Side-chain changes in a minibinder against endoribonuclease YbeY

The target was endoribonuclease YbeY from Candidatus Buchananbacteria.

Target sequence: MINFEVNQQAGKIIPKSSFHQWLNKISKELKFKWPAKVSIAIVGNQTIKKLNQIYRGKNQVTDVLSFSEGDNRRLNLKSSTPIYLGEVIICYPQAVKQAKQNGQTVFKELELLFIHGILHLLGYDHEKPRQTGVMRRLEQKILAKSRL

Starting binder sequence: MESPREREIREAIAQALAYKLAGNISPERIKERIKRIAEIDSELFRKIAKEAAKINPEKAWLLED

Co-folded model of the target and the binder:
Amino acid sequence: MINFEVNQQAGKIIPKSSFHQWLNKISKELKFKWPAKVSIAIVGNQTIKKLNQIYRGKNQVTDVLSFSEGDNRRLNLKSSTPIYLGEVIICYPQAVKQAKQNGQTVFKELELLFIHGILHLLGYDHEKPRQTGVMRRLEQKILAKSRL
Amino acid sequence: MESPREREIREAIAQALAYKLAGNISPERIKERIKRIAEIDSELFRKIAKEAAKINPEKAWLLED
């Protein structure tokens, strides 16, 4: 089970049950059974722009940033200690903008960004062409799962 | 133009900031991350941390001992 801590500084409050549901869908699809923890922040344009400038040298708003604690694709499967996956930072105003552009609810757009961030923490990398296709198919499969 | 070492330090500083942003306030874990960043290159770390503090003054704690 993937546990989480969330610090929401922007946007309409996202219920903790939503994060539980999204993580359950991810865990079920990936057959992820090990105890783990992720830290989540929901922030505004200015905060993520400053972080992105430090991280990538770009003074630009972005929709999601993720920071892993190492190569999580090669996790020790025998560990009983919770694995710290890292941080997912989501920009709520950017999610609102993208939801409008995509004809989706803000909530569905937030789910997509969250799934994207979690998959990055788990070692899926969209910078390689083959892995980008795998990641996109996996994202769509997770998104398509019914609410539990 | 940014060197690989500069990029490594910048990414590590951003990771420490992300950890704190997500509401993690454990001083020991924050200090551990900062220590690992400084071990890469302490002079370059201080230079980049000063620039990061100018960008986000709330993050001046990066320069604490």

All structures and binding outcomes described here were predicted by computation, and none was measured.

The first trial changed the binder by A14G, Y19R and A22L in helix 1 and A52V in helix 3. A14 had rested against target I54, Y55 and F67, Y19 against Y84 and E87, A22 against S39, and A52 against I54. Predicted affinity fell, and no reliable complex emerged. Glycine may have loosened the helix, or the larger side chains may have crowded the interface.

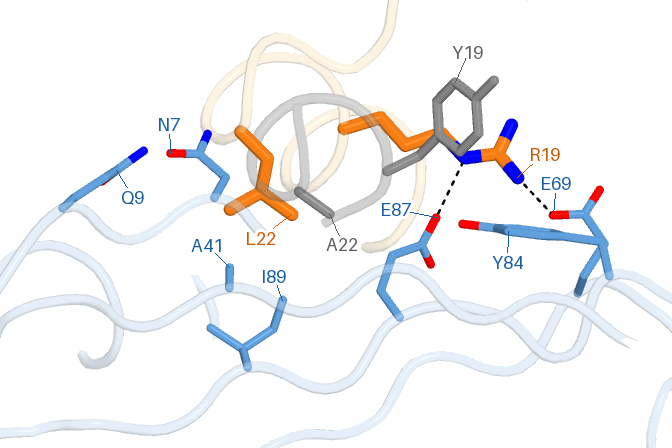
Binder changes A22L and Y19R near target A41, Y84 and E87, with old side chains gray, new ones orange and target residues blue. Throughout, dashed lines are the polar contacts of just the one model drawn; the description keeps to bonds found in a majority of the models.

The second trial combined Q15R, L21Y, R33L and A52L. Binder Q15 had touched target F67 and S68, L21 had met N7, A41 and T47, R33 had formed salt bridges with E69 and E87, and A52 had touched I54. The variant fell in predicted affinity and could not be placed with confidence. Lost charge pairing and added bulk were both possible causes.

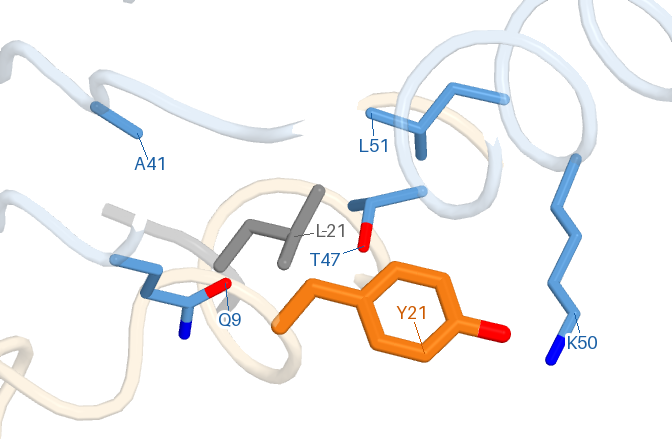
Binder change L21Y near target Q9, A41 and T47.

Y19W, G23N and N56W made up the third trial. Binder Y19 had lain against target Y84 and E87, while in the loops G23 had grazed target N7 and N56 had touched K50. Predicted affinity fell, leaving the binding arrangement uncertain. All three changes enlarged a residue, so crowding was plausible.

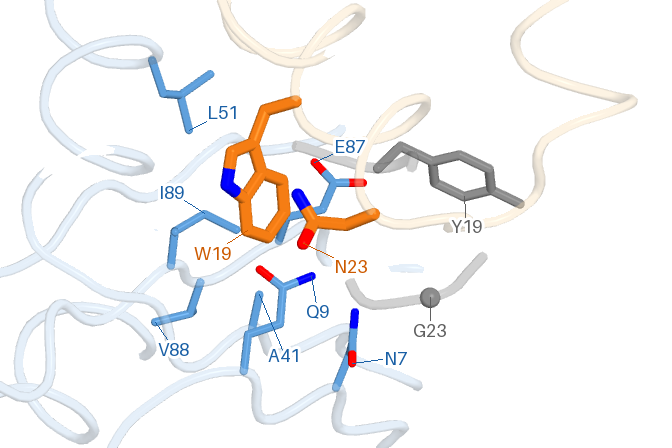
Binder changes Y19W and G23N, overlaid on the parent pose, near target N7, E87 and I89.

The fourth trial introduced R29L and R36T in helix 2 and I55V in helix 3. Binder R29 had paired with target E69, R36 had no steady partner, and I55 had touched target K50, Q53 and I54. Predicted affinity fell here too, with no dependable pose. Removing positive charge near an acidic patch may have contributed.

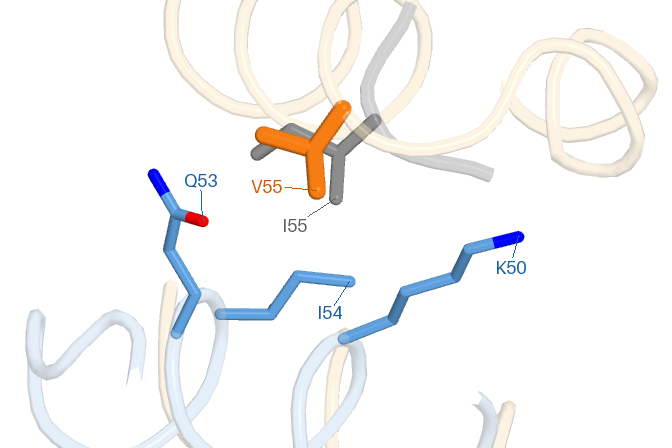
Binder change I55V beside target K50, Q53 and I54.

The fifth trial made only N56E, at the binder loop residue that had leaned on target K50. Predicted affinity held about level, and the change was not kept. The glutamate formed a salt bridge with K50, and binder N24 gained contact with target E5. An exposed charge pair may barely repay the cost of shedding water.

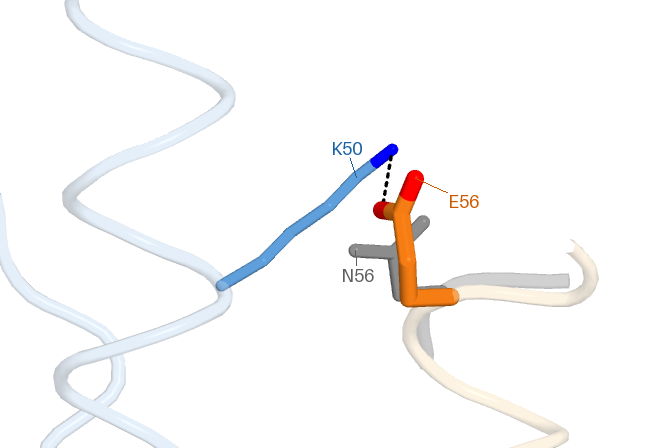
Binder change N56E beside target K50.

In the sixth trial, the binder received R10L, I13S, R33F and I55V. R10 and, faintly, I13 had touched target I54 from helix 1, R33 had paired with E69 and E87, and I55 had met K50, Q53 and I54. Predicted affinity fell. No convincing complex remained to show which change was responsible.

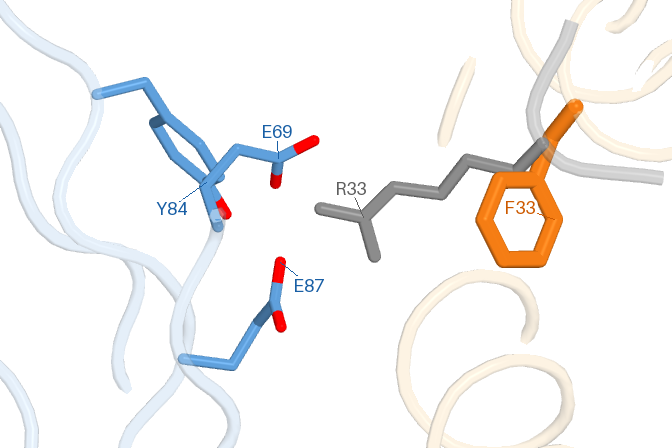
Binder change R33F, overlaid on the parent pose, near target E69, Y84 and E87.

The seventh trial brought R10K, A14K, A18V and R36K. Binder R10 and A14 had shared target I54, A14 also meeting Y55 and F67, while A18 had fitted against F67, E87 and I89. R36 had no lasting contact. Predicted affinity fell, and the binder found no clear placement. The alanines probably occupied spaces too tight for larger residues, although neither was tested alone.

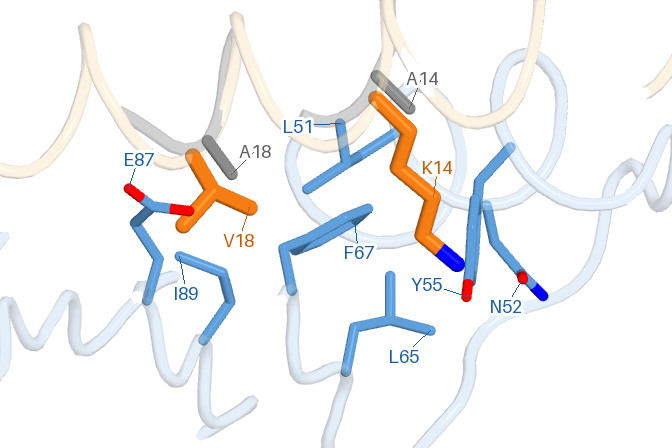
Binder changes A18V and A14K, overlaid on the parent pose, near target Y55, F67 and I89.

The eighth trial tested Y19K alone, replacing the binder tyrosine that lay against target Y84 and E87. Predicted affinity fell, without a trustworthy pose. Lysine might have been expected to suit the nearby glutamate, so the result suggested that nonpolar packing mattered more here than opposite charge.

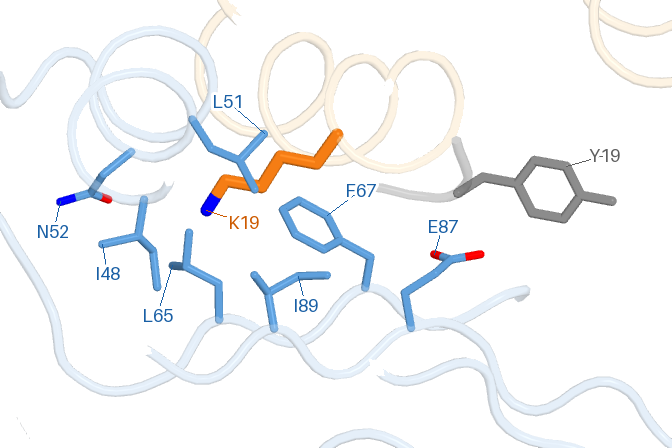
Binder change Y19K, overlaid on the parent pose, with target F67, E87 and I89.

The ninth trial paired Y19Q, at that same site, with A22P, where the binder had touched target S39. Predicted affinity again fell, and the complex was poorly defined. Proline may have distorted the end of helix 1, or glutamine may have packed poorly. The starting design remained the parent sequence.

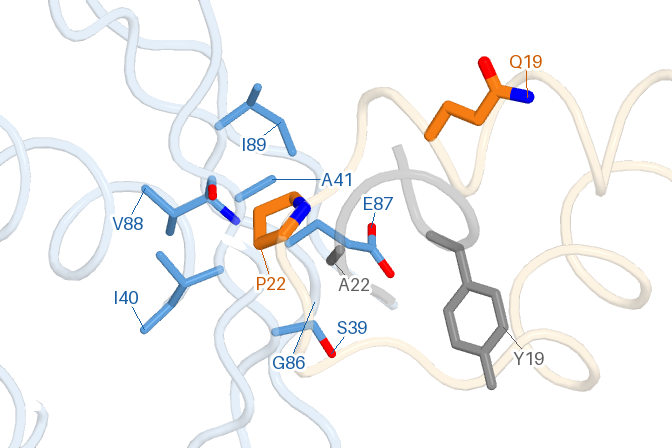
Binder changes A22P and Y19Q, overlaid on the parent pose, near target S39, A41 and E87.

The tenth trial combined E2M, L17Y, Y19M and E51L. Binder E2, in the opening loop, and E51, in helix 3, had lacked steady partners, while L17 had touched target I54 and Y19 had met Y84 and E87. Predicted affinity rose, and the variant became the parent sequence. Y17 kept the I54 contact, M19 lay against E87, M2 brushed target Y55, R56 and G57, and binder L51 remained free. Elsewhere, binder R10 gained hydrogen bonds to the target backbone at Q53 and I54, Q15 bonded to E87, and A14 lost touch with I54. Methionine may have supplied packing that lysine could not, but no single change could be credited.

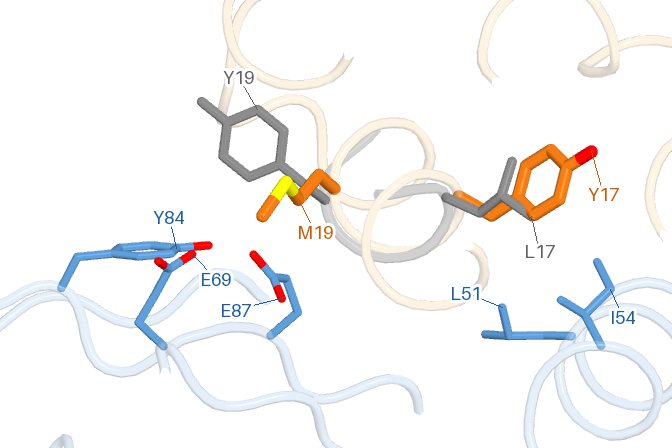
Binder changes Y19M and L17Y near target I54, Y84 and E87.

The eleventh trial was R10E. The binder arginine had hydrogen-bonded to the backbone of target Q53 and I54 and rested against Y55. Predicted affinity fell sharply, and no reliable pose survived. Arginine can donate hydrogen bonds to carbonyl oxygens at the end of a helix, whereas glutamate cannot and was probably repelled.

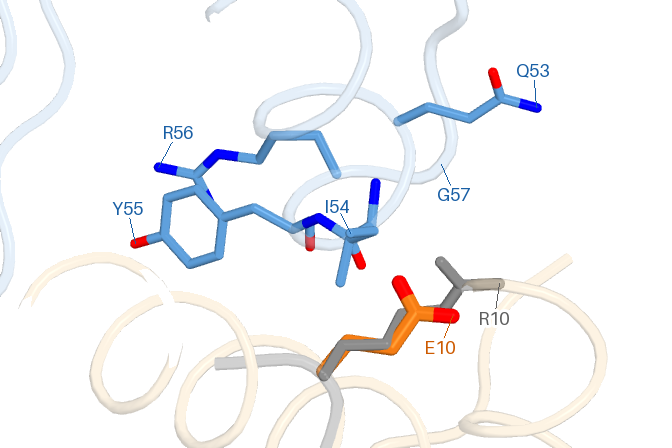
Binder change R10E, overlaid on the parent pose, near target Q53, I54 and Y55.

The twelfth trial replaced the same arginine by R10Y, together with I13V, L21I and R33K. Binder I13 had touched target I54, L21 had met T47 and bonded through its backbone to N7, and R33 had paired with E69. The fall in predicted affinity was steep, with no credible complex. Losing R10 was a likely cause given the preceding trial, though the milder changes may have added to it.

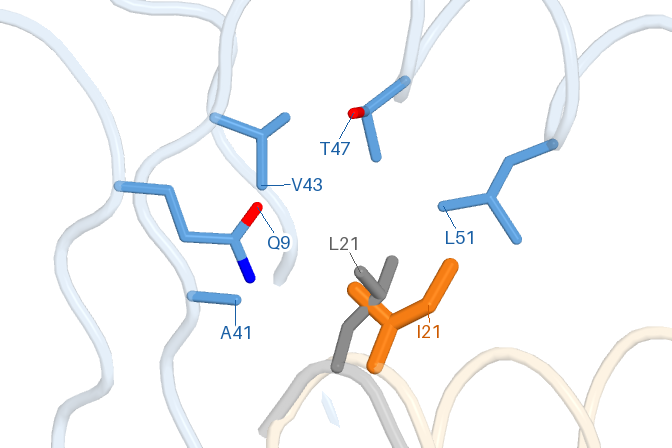
Binder change L21I near target A41, V43 and T47.

M2V and R7F formed the thirteenth trial. Binder M2 had only skimmed target Y55, R56 and G57, and R7 in helix 1 had no stable contact. Predicted affinity fell. V2 made no steady contact, yet F7 settled against Y55 and binder Y17 reached target L51. These contacts did not readily explain the decline.

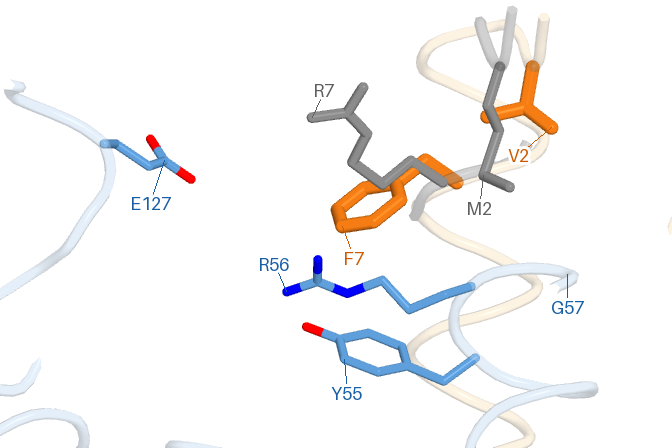
Binder changes M2V and R7F near target Y55, R56 and G57.

The fourteenth trial made Q15K alone. This glutamine in binder helix 1 had lain against target F67 and hydrogen-bonded to E87 and the backbone of S68. Predicted affinity rose greatly, and K15 entered the parent sequence. The lysine formed salt bridges with target E69 and E87, bonded to the F67 backbone, and packed against F67 and E87. Its charged tip apparently suited the acidic patch while its hydrocarbon stem preserved the packing.

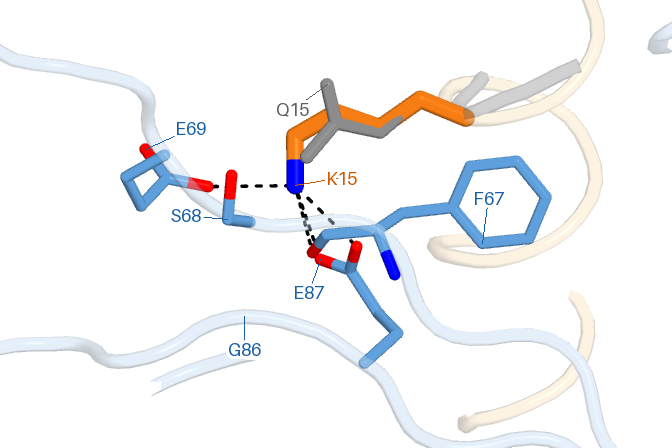
Binder change Q15K among target F67, S68, E69 and E87.

The fifteenth trial introduced I30L, I55T and K59L. Binder I55 had touched target K50, Q53 and I54, whereas I30 in helix 2 and K59 in a loop had no regular partners. Predicted affinity rose, and all three changes were carried forward. T55 touched target N59, L59 covered K50 and I54, and binder Y17 gained target K50 and L51. Binder K15 shifted its packing from E87 to E69, while R33 lost its salt bridge to E69 and A52 left I54. Better nonpolar coverage of the target helix may have outweighed those losses.

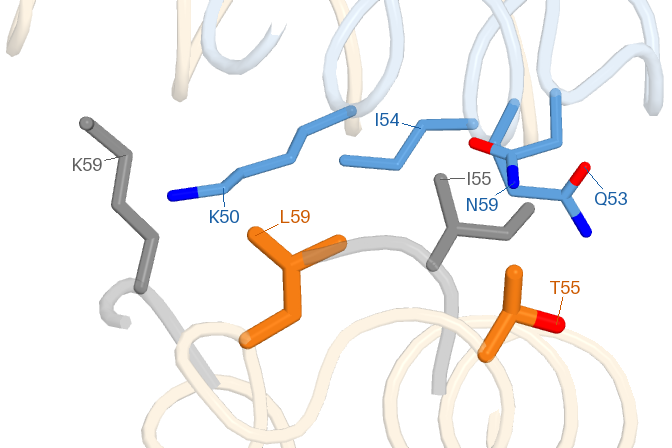
Binder changes I55T and K59L near target K50, I54 and N59, with the old binder overlaid on the new pose.

The sixteenth trial combined K15R, A52T and E58K. Binder K15 had bridged target E69 and E87 and bonded to the backbone of F67 and S68, A52 had grazed Q53 and I54, and loop residue E58 had paired with K50. Predicted affinity fell heavily. R15 retained the salt bridges but lost the backbone bonds, T52 still made only glancing contact, and K58 scarcely reached K50. A poorer fit of the broad arginine tip, repulsion between the lysines, or both could have been responsible.

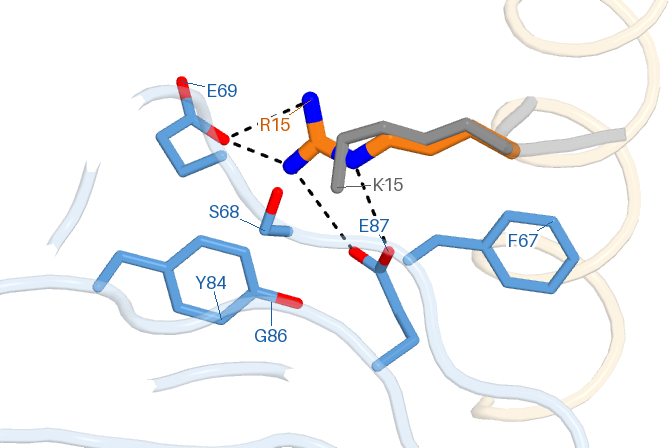
Binder change K15R among target F67, S68, E69 and E87.

The seventeenth trial made S26V in a binder loop and E39K in helix 2, where neither old residue had steadily touched the target. Predicted affinity rose, and both changes were kept. The new residues also lacked steady contacts, but binder L51 now met target Q53 and I54, K15 packed against E87 instead of F67 and E69, and N24 lost its packing against S39. The contacts gave no direct explanation, and the effect may have come through the binder's fold or overall charge.

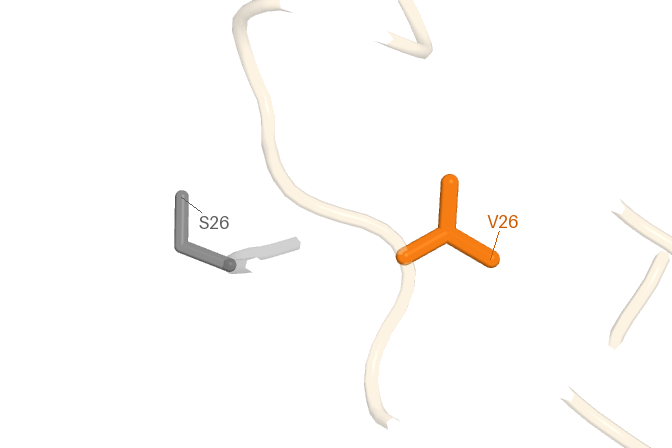
Binder change S26V, with the old binder overlaid on the new pose and no target residue near enough to draw.

This variant was the best overall, with predicted affinity far above that of the starting design. It carried E2M, Q15K, L17Y, Y19M, S26V, I30L, E39K, E51L, I55T and K59L.

Final binder sequence: MMSPREREIREAIAKAYAMKLAGNIVPERLKERIKRIAKIDSELFRKIAKLAAKTNPELAWLLED

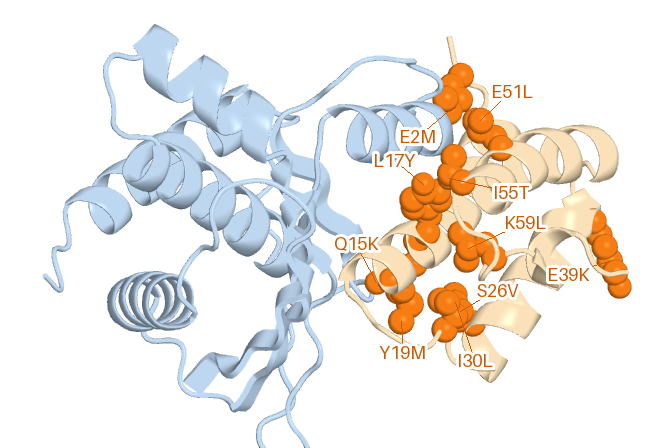
The whole final complex, with the target pale blue, the binder pale orange and side chains that differ from the start shown as orange spheres.

The predictions favored a binder whose first helix carried two positive anchors: arginine at position 10, bonding to the target backbone at Q53 and I54, and lysine at 15, joining target E69 and E87 to the backbone of F67 and S68. Single changes supported both. On weaker evidence from grouped changes, they favored alanine at binder positions 14, 18 and 22, leucine at 21 and methionine at 19, with I13, Y17 and L51 providing nonpolar cover for target I54. They disfavored glutamate at binder position 10 and lysine at 19 and, less certainly, bulk or proline at those closely packed alanines, arginine at 15 and a positive charge facing target K50.